# Substitutions in a nanobody designed against a Pseudomonas phage protein

Target, a phage protein from Pseudomonas (possibly one domain of it): MSEVNRDITLEFADLEFTFHLTPQDVTKYFNSTTNNNKVAPANNLLMTTVKQEEKASLKPFLANPVTVMELVGALLEEYSPDIDVIVKKPSTTLSA

Starting nanobody, numbered sequentially along the chain: DVQLVESGGGLVQPGGSLRLSCAASGRLSSRAVMGWFRQAPGKEREFIGAIFLRSGGTYYALSEYGRFTISRDNSKNTLYLQMNSLRPEDTAVYYCAARDFEASPDGEMNLYWGQGTLVTVSS

Here is the predicted structure of the unmutated complex.
Amino acid sequence: MSEVNRDITLEFADLEFTFHLTPQDVTKYFNSTTNNNKVAPANNLLMTTVKQEEKASLKPFLANPVTVMELVGALLEEYSPDIDVIVKKPSTTLSA
Amino acid sequence: DVQLVESGGGLVQPGGSLRLSCAASGRLSSRAVMGWFRQAPGKEREFIGAIFLRSGGTYYALSEYGRFTISRDNSKNTLYLQMNSLRPEDTAVYYCAARDFEASPDGEMNLYWGQGTLVTVSS
Repeated sequence: MSEVNRDITLEFADLEFTFHLTPQDVTKYFNSTTNNNKVAPANNLLMTTVKQEEKASLKPFLANPVTVMELVGALLEEYSPDIDVIVKKPSTTLSA
Repeated sequence: DVQLVESGGGLVQPGGSLRLSCAASGRLSSRAVMGWFRQAPGKEREFIGAIFLRSGGTYYALSEYGRFTISRDNSKNTLYLQMNSLRPEDTAVYYCAARDFEASPDGEMNLYWGQGTLVTVSS
């Protein structure tokens, strides 16, 4: 894998949160999931990678495990190499 | 609901190649990730890599040599692990796993495991 560190900004609840992800962060998340089905590995990923100034604002949202899993899913997918780049097709506007 | 069945394990000589398959049945959302883990005798299970179902993006825990490649056949809902240049240290039970990030409201995470397939690398 050539690209290793990424800053990713997620927007929700009219707020923005920026996460700094390294390969070590992502691998640790996946390895931690082998031991239980609970949200702790997901919480740890979010809290250790979010921009320091934003930790206090993020923390209340993590009380809801659905929110935690939605954020982690989005974060991990965005971290992975993007192959969903869509080339605009000339005919798209004509079929509207 | 989701069932994962691995196949393709066996005995292979050092330097050889092997392709593992994981057939998924049941419903995984587009917000799911599928991946491979392995557990060598006496060791904890370790992550190998994953593929995200919506984007097709991949992530690998294993570094620099590129000996393992994850791919997917969307039409057959099958995940593959291609293993090349195998070494005795690769001897392990290999597990397919899937996590659906559309988790239930009661906090249960949808994490599914296959039964595993044994790969033995030995001369």

All structures and effects on binding described here are computational predictions, not measurements.

## Round 1: Val33→Ile

With Val33→Ile in the nanobody's CDR1, predicted affinity decreases. Valine only grazes the target's Phe30, whereas the larger isoleucine rests against both Phe30 and Leu76. The nanobody also shifts: its Arg31 gains a salt bridge to target Glu70, and its Ser55 loses its packing against target Glu77. The added bulk may disturb the overall fit more than it improves the local one. The starting sequence remains the working design.

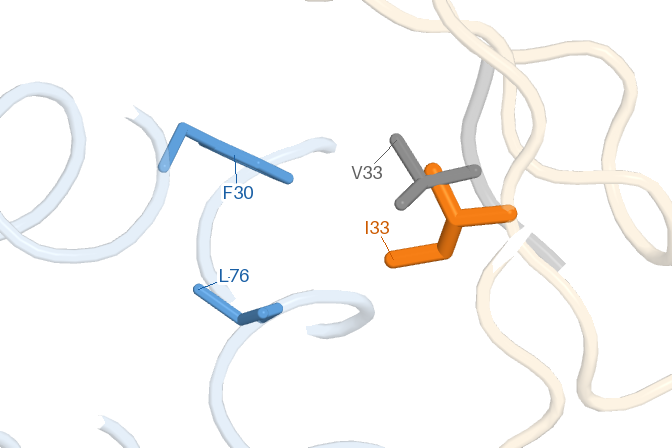
Val33→Ile beside target Phe30 and Leu76, with the old side chain in gray, the new one in orange and target residues in blue. Only one of the repeated predictions is pictured each time, with dashes for its possible hydrogen bonds; the text goes by what most predictions agree on, which may be fewer bonds.

## Round 2: Arg99→Phe

Arg99→Phe, in CDR3, makes the modelled interaction stronger. Arginine lies against the target's Met69, while phenylalanine settles against Phe30 and Thr33. An uncharged aromatic ring plausibly suits this largely nonpolar patch better than a charged group that is costly to remove from water.

The pose adjusts as well. Nanobody Val33 now meets target Phe30, Arg31 forms a salt bridge with target Glu70, and Met109 makes a backbone hydrogen bond to target Lys38. In exchange, nanobody Phe37 and Arg45 leave target Thr34, and Ala50 leaves target Phe30. Phe99 is carried into the working design.

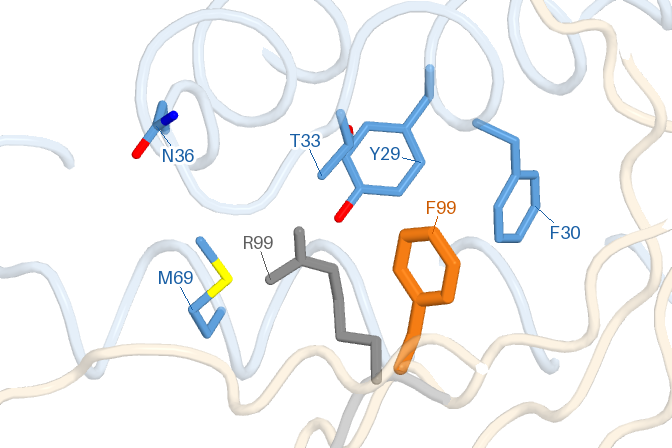
Arg99→Phe with target Tyr29, Phe30, Thr33, Asn36 and Met69.

## Round 3: Met109→Lys

The CDR3 substitution Met109→Lys gives a far poorer predicted binder. Methionine lies against the target's Lys38 and Met69 and hydrogen-bonds to Lys38 through its backbone. Lysine keeps only a faint contact with Lys38, and nanobody Leu111 loses its contact with target Asn35. A likely explanation is that a charged tip cannot replace methionine's nonpolar packing, particularly beside another positive charge. Met109 stays.

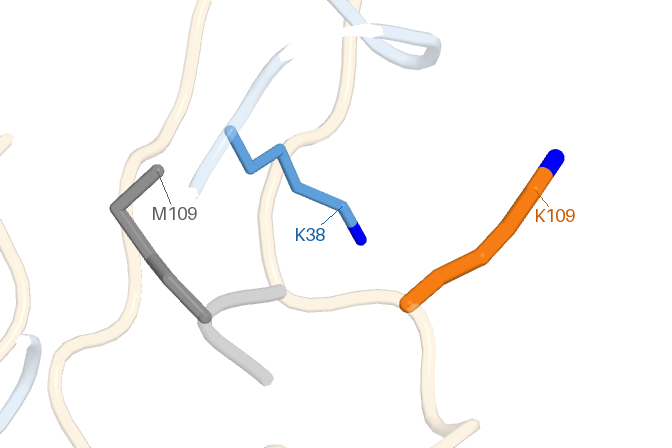
Met109→Lys near target Lys38, with the old nanobody laid onto the new pose.

## Round 4: Arg54→Leu

Predicted affinity is essentially unchanged by Arg54→Leu in CDR2. Arginine forms a salt bridge with the target's Glu77, which leucine merely brushes, and the bridge from nanobody Arg31 to target Glu70 also disappears. These charge pairs appear to contribute little, perhaps because water solvates the separated charges about as well. The working design keeps Arg54.

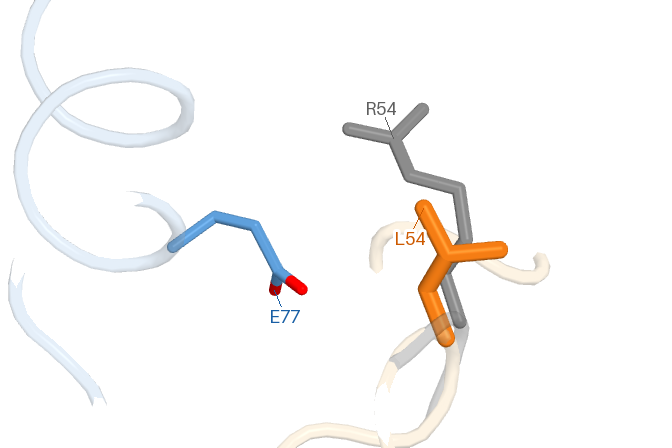
Arg54→Leu beside target Glu77.

## Round 5: Phe99→Asn

With Phe99→Asn in CDR3, the nanobody is expected to be a much weaker binder. Phenylalanine sits against the target's Phe30 and Thr33, but the asparagine variant cannot be placed on the target with confidence, so its contacts are unknown. The result is consistent with a need for a large nonpolar surface here, which a small polar amide cannot supply. Phe99 is retained.

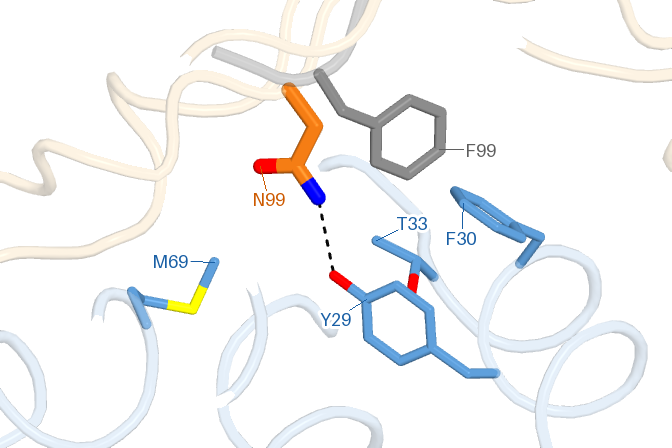
Phe99→Asn with target Tyr29, Phe30, Thr33 and Met69.

## Round 6: Arg31→Gln and Met109→Glu

When Arg31→Gln in CDR1 is combined with Met109→Glu in CDR3, the modelled interaction gets much weaker. Gln31 has no stable contact in place of arginine's salt bridge to target Glu70. Glu109 gives up methionine's packing and backbone hydrogen bond and scarcely reaches target Lys38, which instead takes a backbone hydrogen bond from nanobody Glu108 and meets nanobody Leu111.

The two effects cannot be separated. Still, the opposite charge at position 109 yields no salt bridge with the target's lysine, and together with round 3 this suggests that nonpolar character matters more than the sign of the charge. Neither substitution is kept.

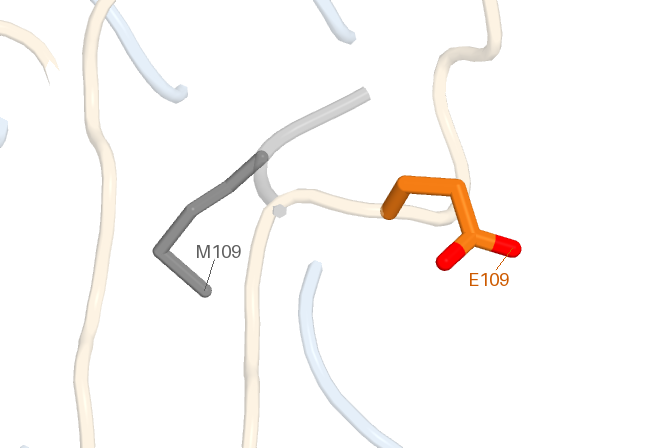
Met109→Glu, with the old nanobody laid onto the new pose and no target residue close enough to draw.

## Round 7: Asp106→Pro and Met109→Phe

The CDR3 pair Asp106→Pro and Met109→Phe is predicted to be harmful. Position 106 stays at the margin, trading a glancing contact with target Pro65 for one with Val66. Phe109 preserves methionine's backbone hydrogen bond to target Lys38 and its packing against Lys38 and Met69, so the contacts do not explain the loss. Proline may constrain the loop, or the rigid ring may fit less well than flexible methionine. Both are set aside.

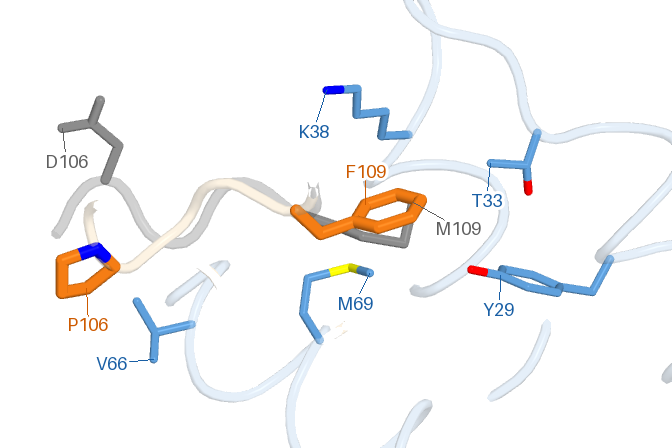
Met109→Phe and Asp106→Pro with target Tyr29, Thr33, Lys38, Val66 and Met69.

## Round 8: Ser55→Ala

Ser55→Ala, in CDR2, is predicted to be harmless but brings no gain. Serine lightly touches the target's Glu77, Ser80 and Asp82, and alanine is similarly loose against Pro81 and Ile83. The hydroxyl therefore seems dispensable beside this target loop. The working design is unchanged.

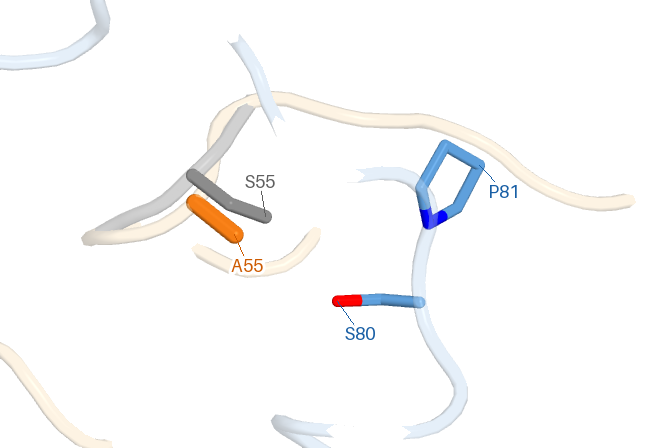
Ser55→Ala near target Ser80 and Pro81, with the old nanobody laid onto the new pose.

## Round 9: Gly107→Ile

After Gly107→Ile in CDR3, the modelled interaction is about as strong as before. Glycine skims the target's Pro65, Val66 and Met69, while isoleucine finds no lasting partner. The adjacent nanobody residue, Glu108, gains contacts with target Val39, Val66 and Met69, which suggests that the loop rearranges without net benefit. Gly107 stays.

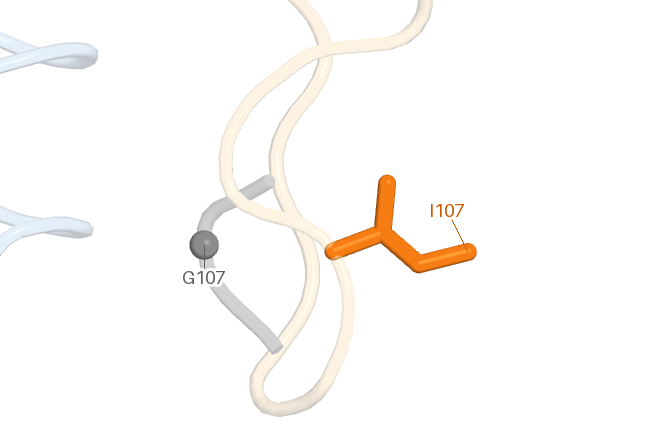
Gly107→Ile, with the old nanobody laid onto the new pose and no target residue near enough to show.

## Round 10: Gly57→Lys

Gly57→Lys in CDR2 yields neither a better nor a poorer predicted binder. Glycine is just within reach of the target's Ser80 and Pro81, whereas lysine lies along Ser80, Pro81 and Asp82. Nanobody Arg31 meanwhile loses its salt bridge to target Glu70. The extra contact with the target loop may be worth too little to repay the ordering of a long, flexible side chain. The substitution is not adopted.

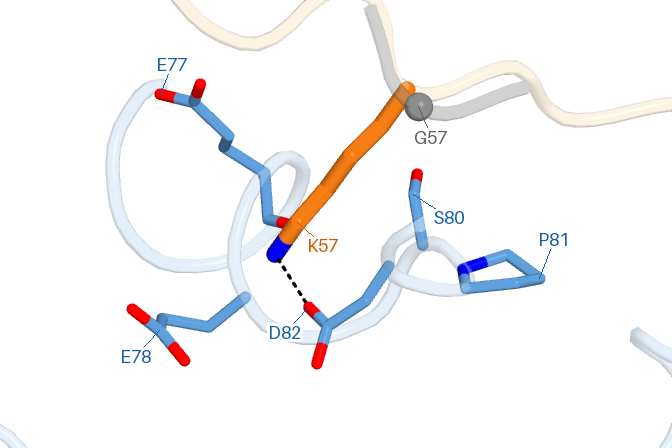
Gly57→Lys with target Glu77, Glu78, Ser80, Pro81 and Asp82.

## Round 11: Tyr59→Gly and Ser104→Asn

Predicted affinity increases when Tyr59→Gly in CDR2 is made together with Ser104→Asn in CDR3. Tyrosine hydrogen-bonds to the target's Thr27 and to the backbone of Pro23, and it rests against Val26 and Tyr79. Glycine keeps none of these contacts. Asn104 likewise has no steady partner, where serine has a marginal contact with target Val66.

The gain in contact comes from nanobody Tyr60, which now meets target Tyr79. Removing the bulky ring may let the neighboring strand approach more comfortably, but the contacts explain the result poorly, and neither substitution can be credited alone. Both enter the working design.

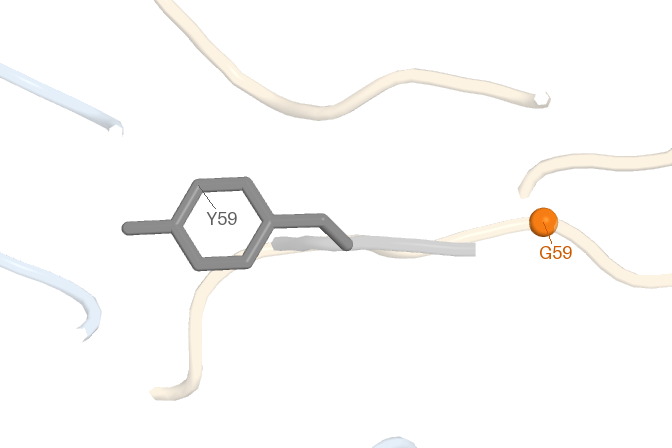
Tyr59→Gly, with the old nanobody laid onto the new pose and no target residue close enough to draw.

## Round 12: Phe99→Tyr

Phe99→Tyr in CDR3 causes a large decrease in predicted affinity. In the working design, phenylalanine contacts the target's Tyr29, Phe30 and Thr33. Tyrosine keeps Phe30 and Thr33 but loses Tyr29. Because the side chains differ only by a hydroxyl, the site probably lacks either the room or a hydrogen-bond partner for it. A snug nonpolar site would also account for the poorer predictions with arginine and asparagine. Phe99 remains.

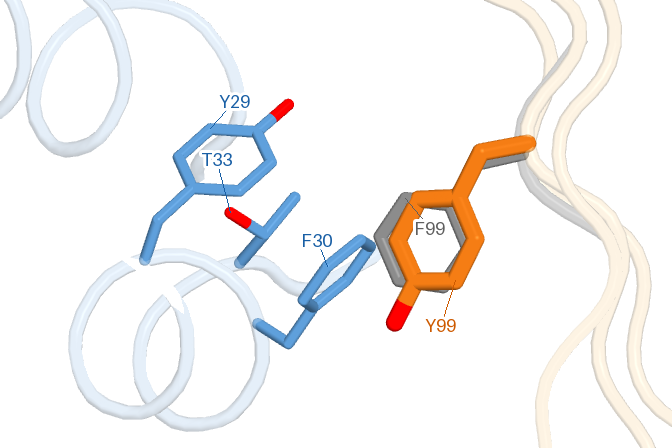
Phe99→Tyr with target Tyr29, Phe30 and Thr33.

## Round 13: Met109→His and Asn110→Trp

The variant carrying Met109→His and Asn110→Trp in CDR3 is expected to be a far weaker binder. Beforehand, Met109 engages the target's Lys38 and Met69, and Asn110 only grazes Lys38. Afterward, the predicted arrangement is too uncertain to read contacts from. A polar histidine in place of methionine could be responsible, as could the bulk of tryptophan. Neither is carried forward.

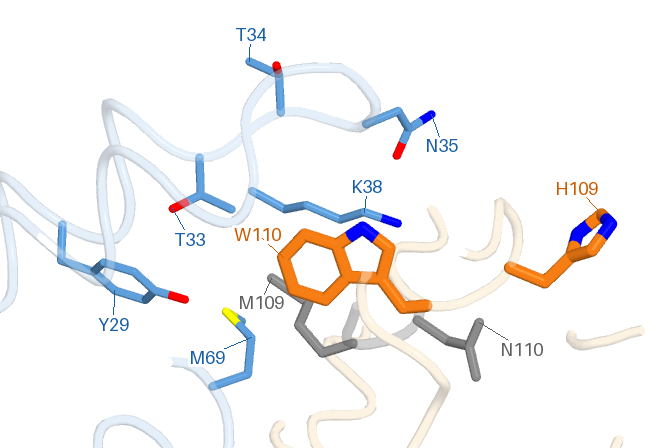
Asn110→Trp and Met109→His with target Tyr29, Thr33, Thr34, Asn35, Lys38 and Met69.

## Round 14: Ala103→Leu

Ala103→Leu in CDR3 produces a better predicted binder. Alanine hardly reaches the target's Glu70, while leucine lies against both Met69 and Glu70. The pose shifts, and nanobody Phe101 also gains contact with target Met69. The longer side chain plausibly extends the nonpolar cover over this helix, shielding the methionine and the aliphatic part of the glutamate. Leu103 joins the working design.

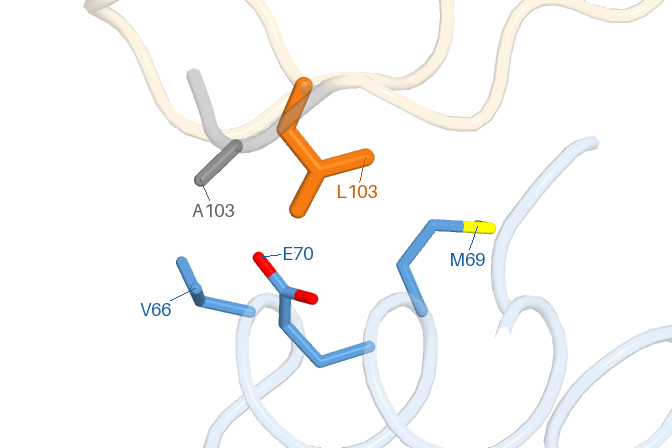
Ala103→Leu with target Val66, Met69 and Glu70.

## Round 15: Phe101→Met

The modelled interaction gets weaker with Phe101→Met in CDR3. The ring spans the target's Tyr29 and the helical face formed by Met69, Val72, Gly73 and Leu76, and methionine retains only Gly73. Elsewhere, nanobody Glu108 loses a salt bridge with target Lys38, while nanobody Leu62 gains contact with target Gln24. Hydrophobicity alone seems insufficient: a glycine leaves a shallow hollow on a helix, which a broad ring can probably cover better than a slender chain. Phe101 is kept.

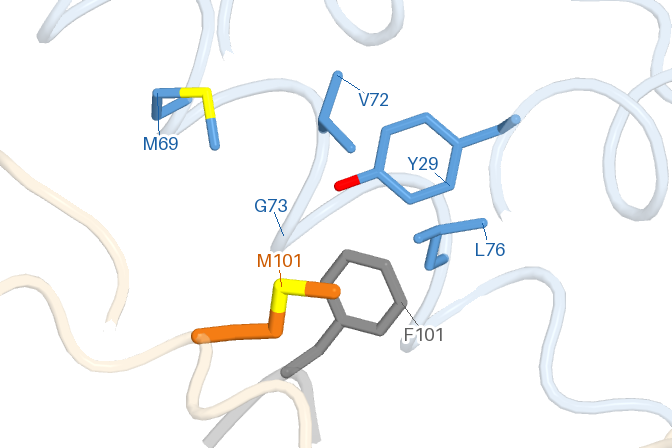
Phe101→Met with target Tyr29, Met69, Val72, Gly73 and Leu76.

## Round 16: Pro105→Ser

Pro105→Ser in CDR3 leaves predicted affinity about where it is. Neither residue makes a persistent contact with the target. The salt bridge between nanobody Glu108 and target Lys38 is lost without evident cost, which suggests that the decline in round 15 owes more to lost packing. The working design retains Pro105.

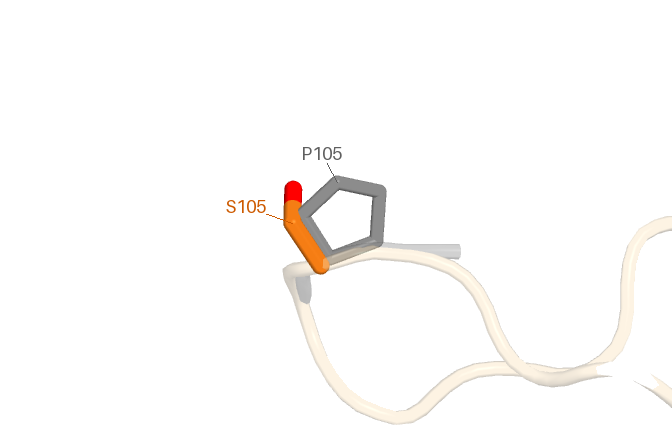
Pro105→Ser, with no target residue near enough to show.

## The combined design: Tyr59→Gly, Arg99→Phe, Ala103→Leu and Ser104→Asn

The best design overall is the one reached in round 14. It is expected to be a much stronger binder than the starting nanobody, and its interface is predicted with confidence.

Final sequence: DVQLVESGGGLVQPGGSLRLSCAASGRLSSRAVMGWFRQAPGKEREFIGAIFLRSGGTGYALSEYGRFTISRDNSKNTLYLQMNSLRPEDTAVYYCAAFDFELNPDGEMNLYWGQGTLVTVSS

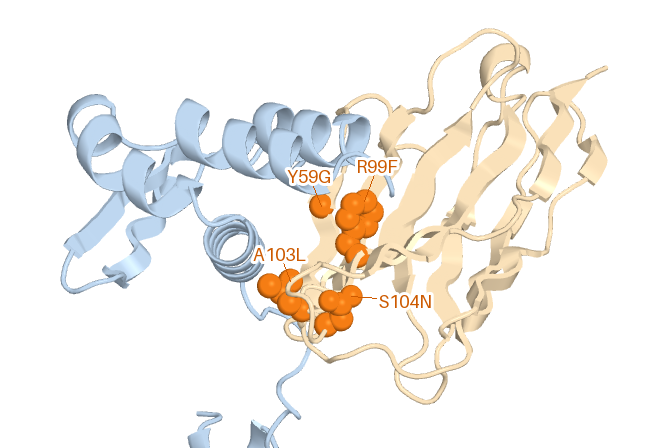
The whole final complex, with the target in pale blue, the nanobody in pale orange and the side chains that differ from the start as orange spheres.

## What the predictions favor against this target

The predictions favor a nonpolar CDR3 surface fitted to the target's helices around Tyr29 and Phe30 and from Met69 to Leu76. Nanobody position 99 does best with phenylalanine, ahead of arginine, asparagine and even tyrosine. Position 101 prefers a broad aromatic ring to methionine, and position 103 prefers leucine to alanine. At position 109 the favored residue is methionine, which combines packing against target Met69 with a backbone hydrogen bond to target Lys38.

Around this core, nanobody Val33, Phe37 and Phe47 surround target Phe30, nanobody Phe52 meets target Leu76 and Ser80, and nanobody Leu111 and Trp113 hold the target loop at Asn35. Of these supporting positions only 33 is varied, and it favors valine over isoleucine. Gly59 and Asn104 are favored as a pair, although neither has a steady contact. Positions 54, 55, 57, 105 and 107 tolerate the substitutions tried, and the salt bridges to target Lys38, Glu70 and Glu77 can be lost with little predicted effect.

The changes to avoid, according to the predictions, are polar or charged side chains at nanobody positions 99 and 109, loss of the ring at 101 and extra bulk at 33.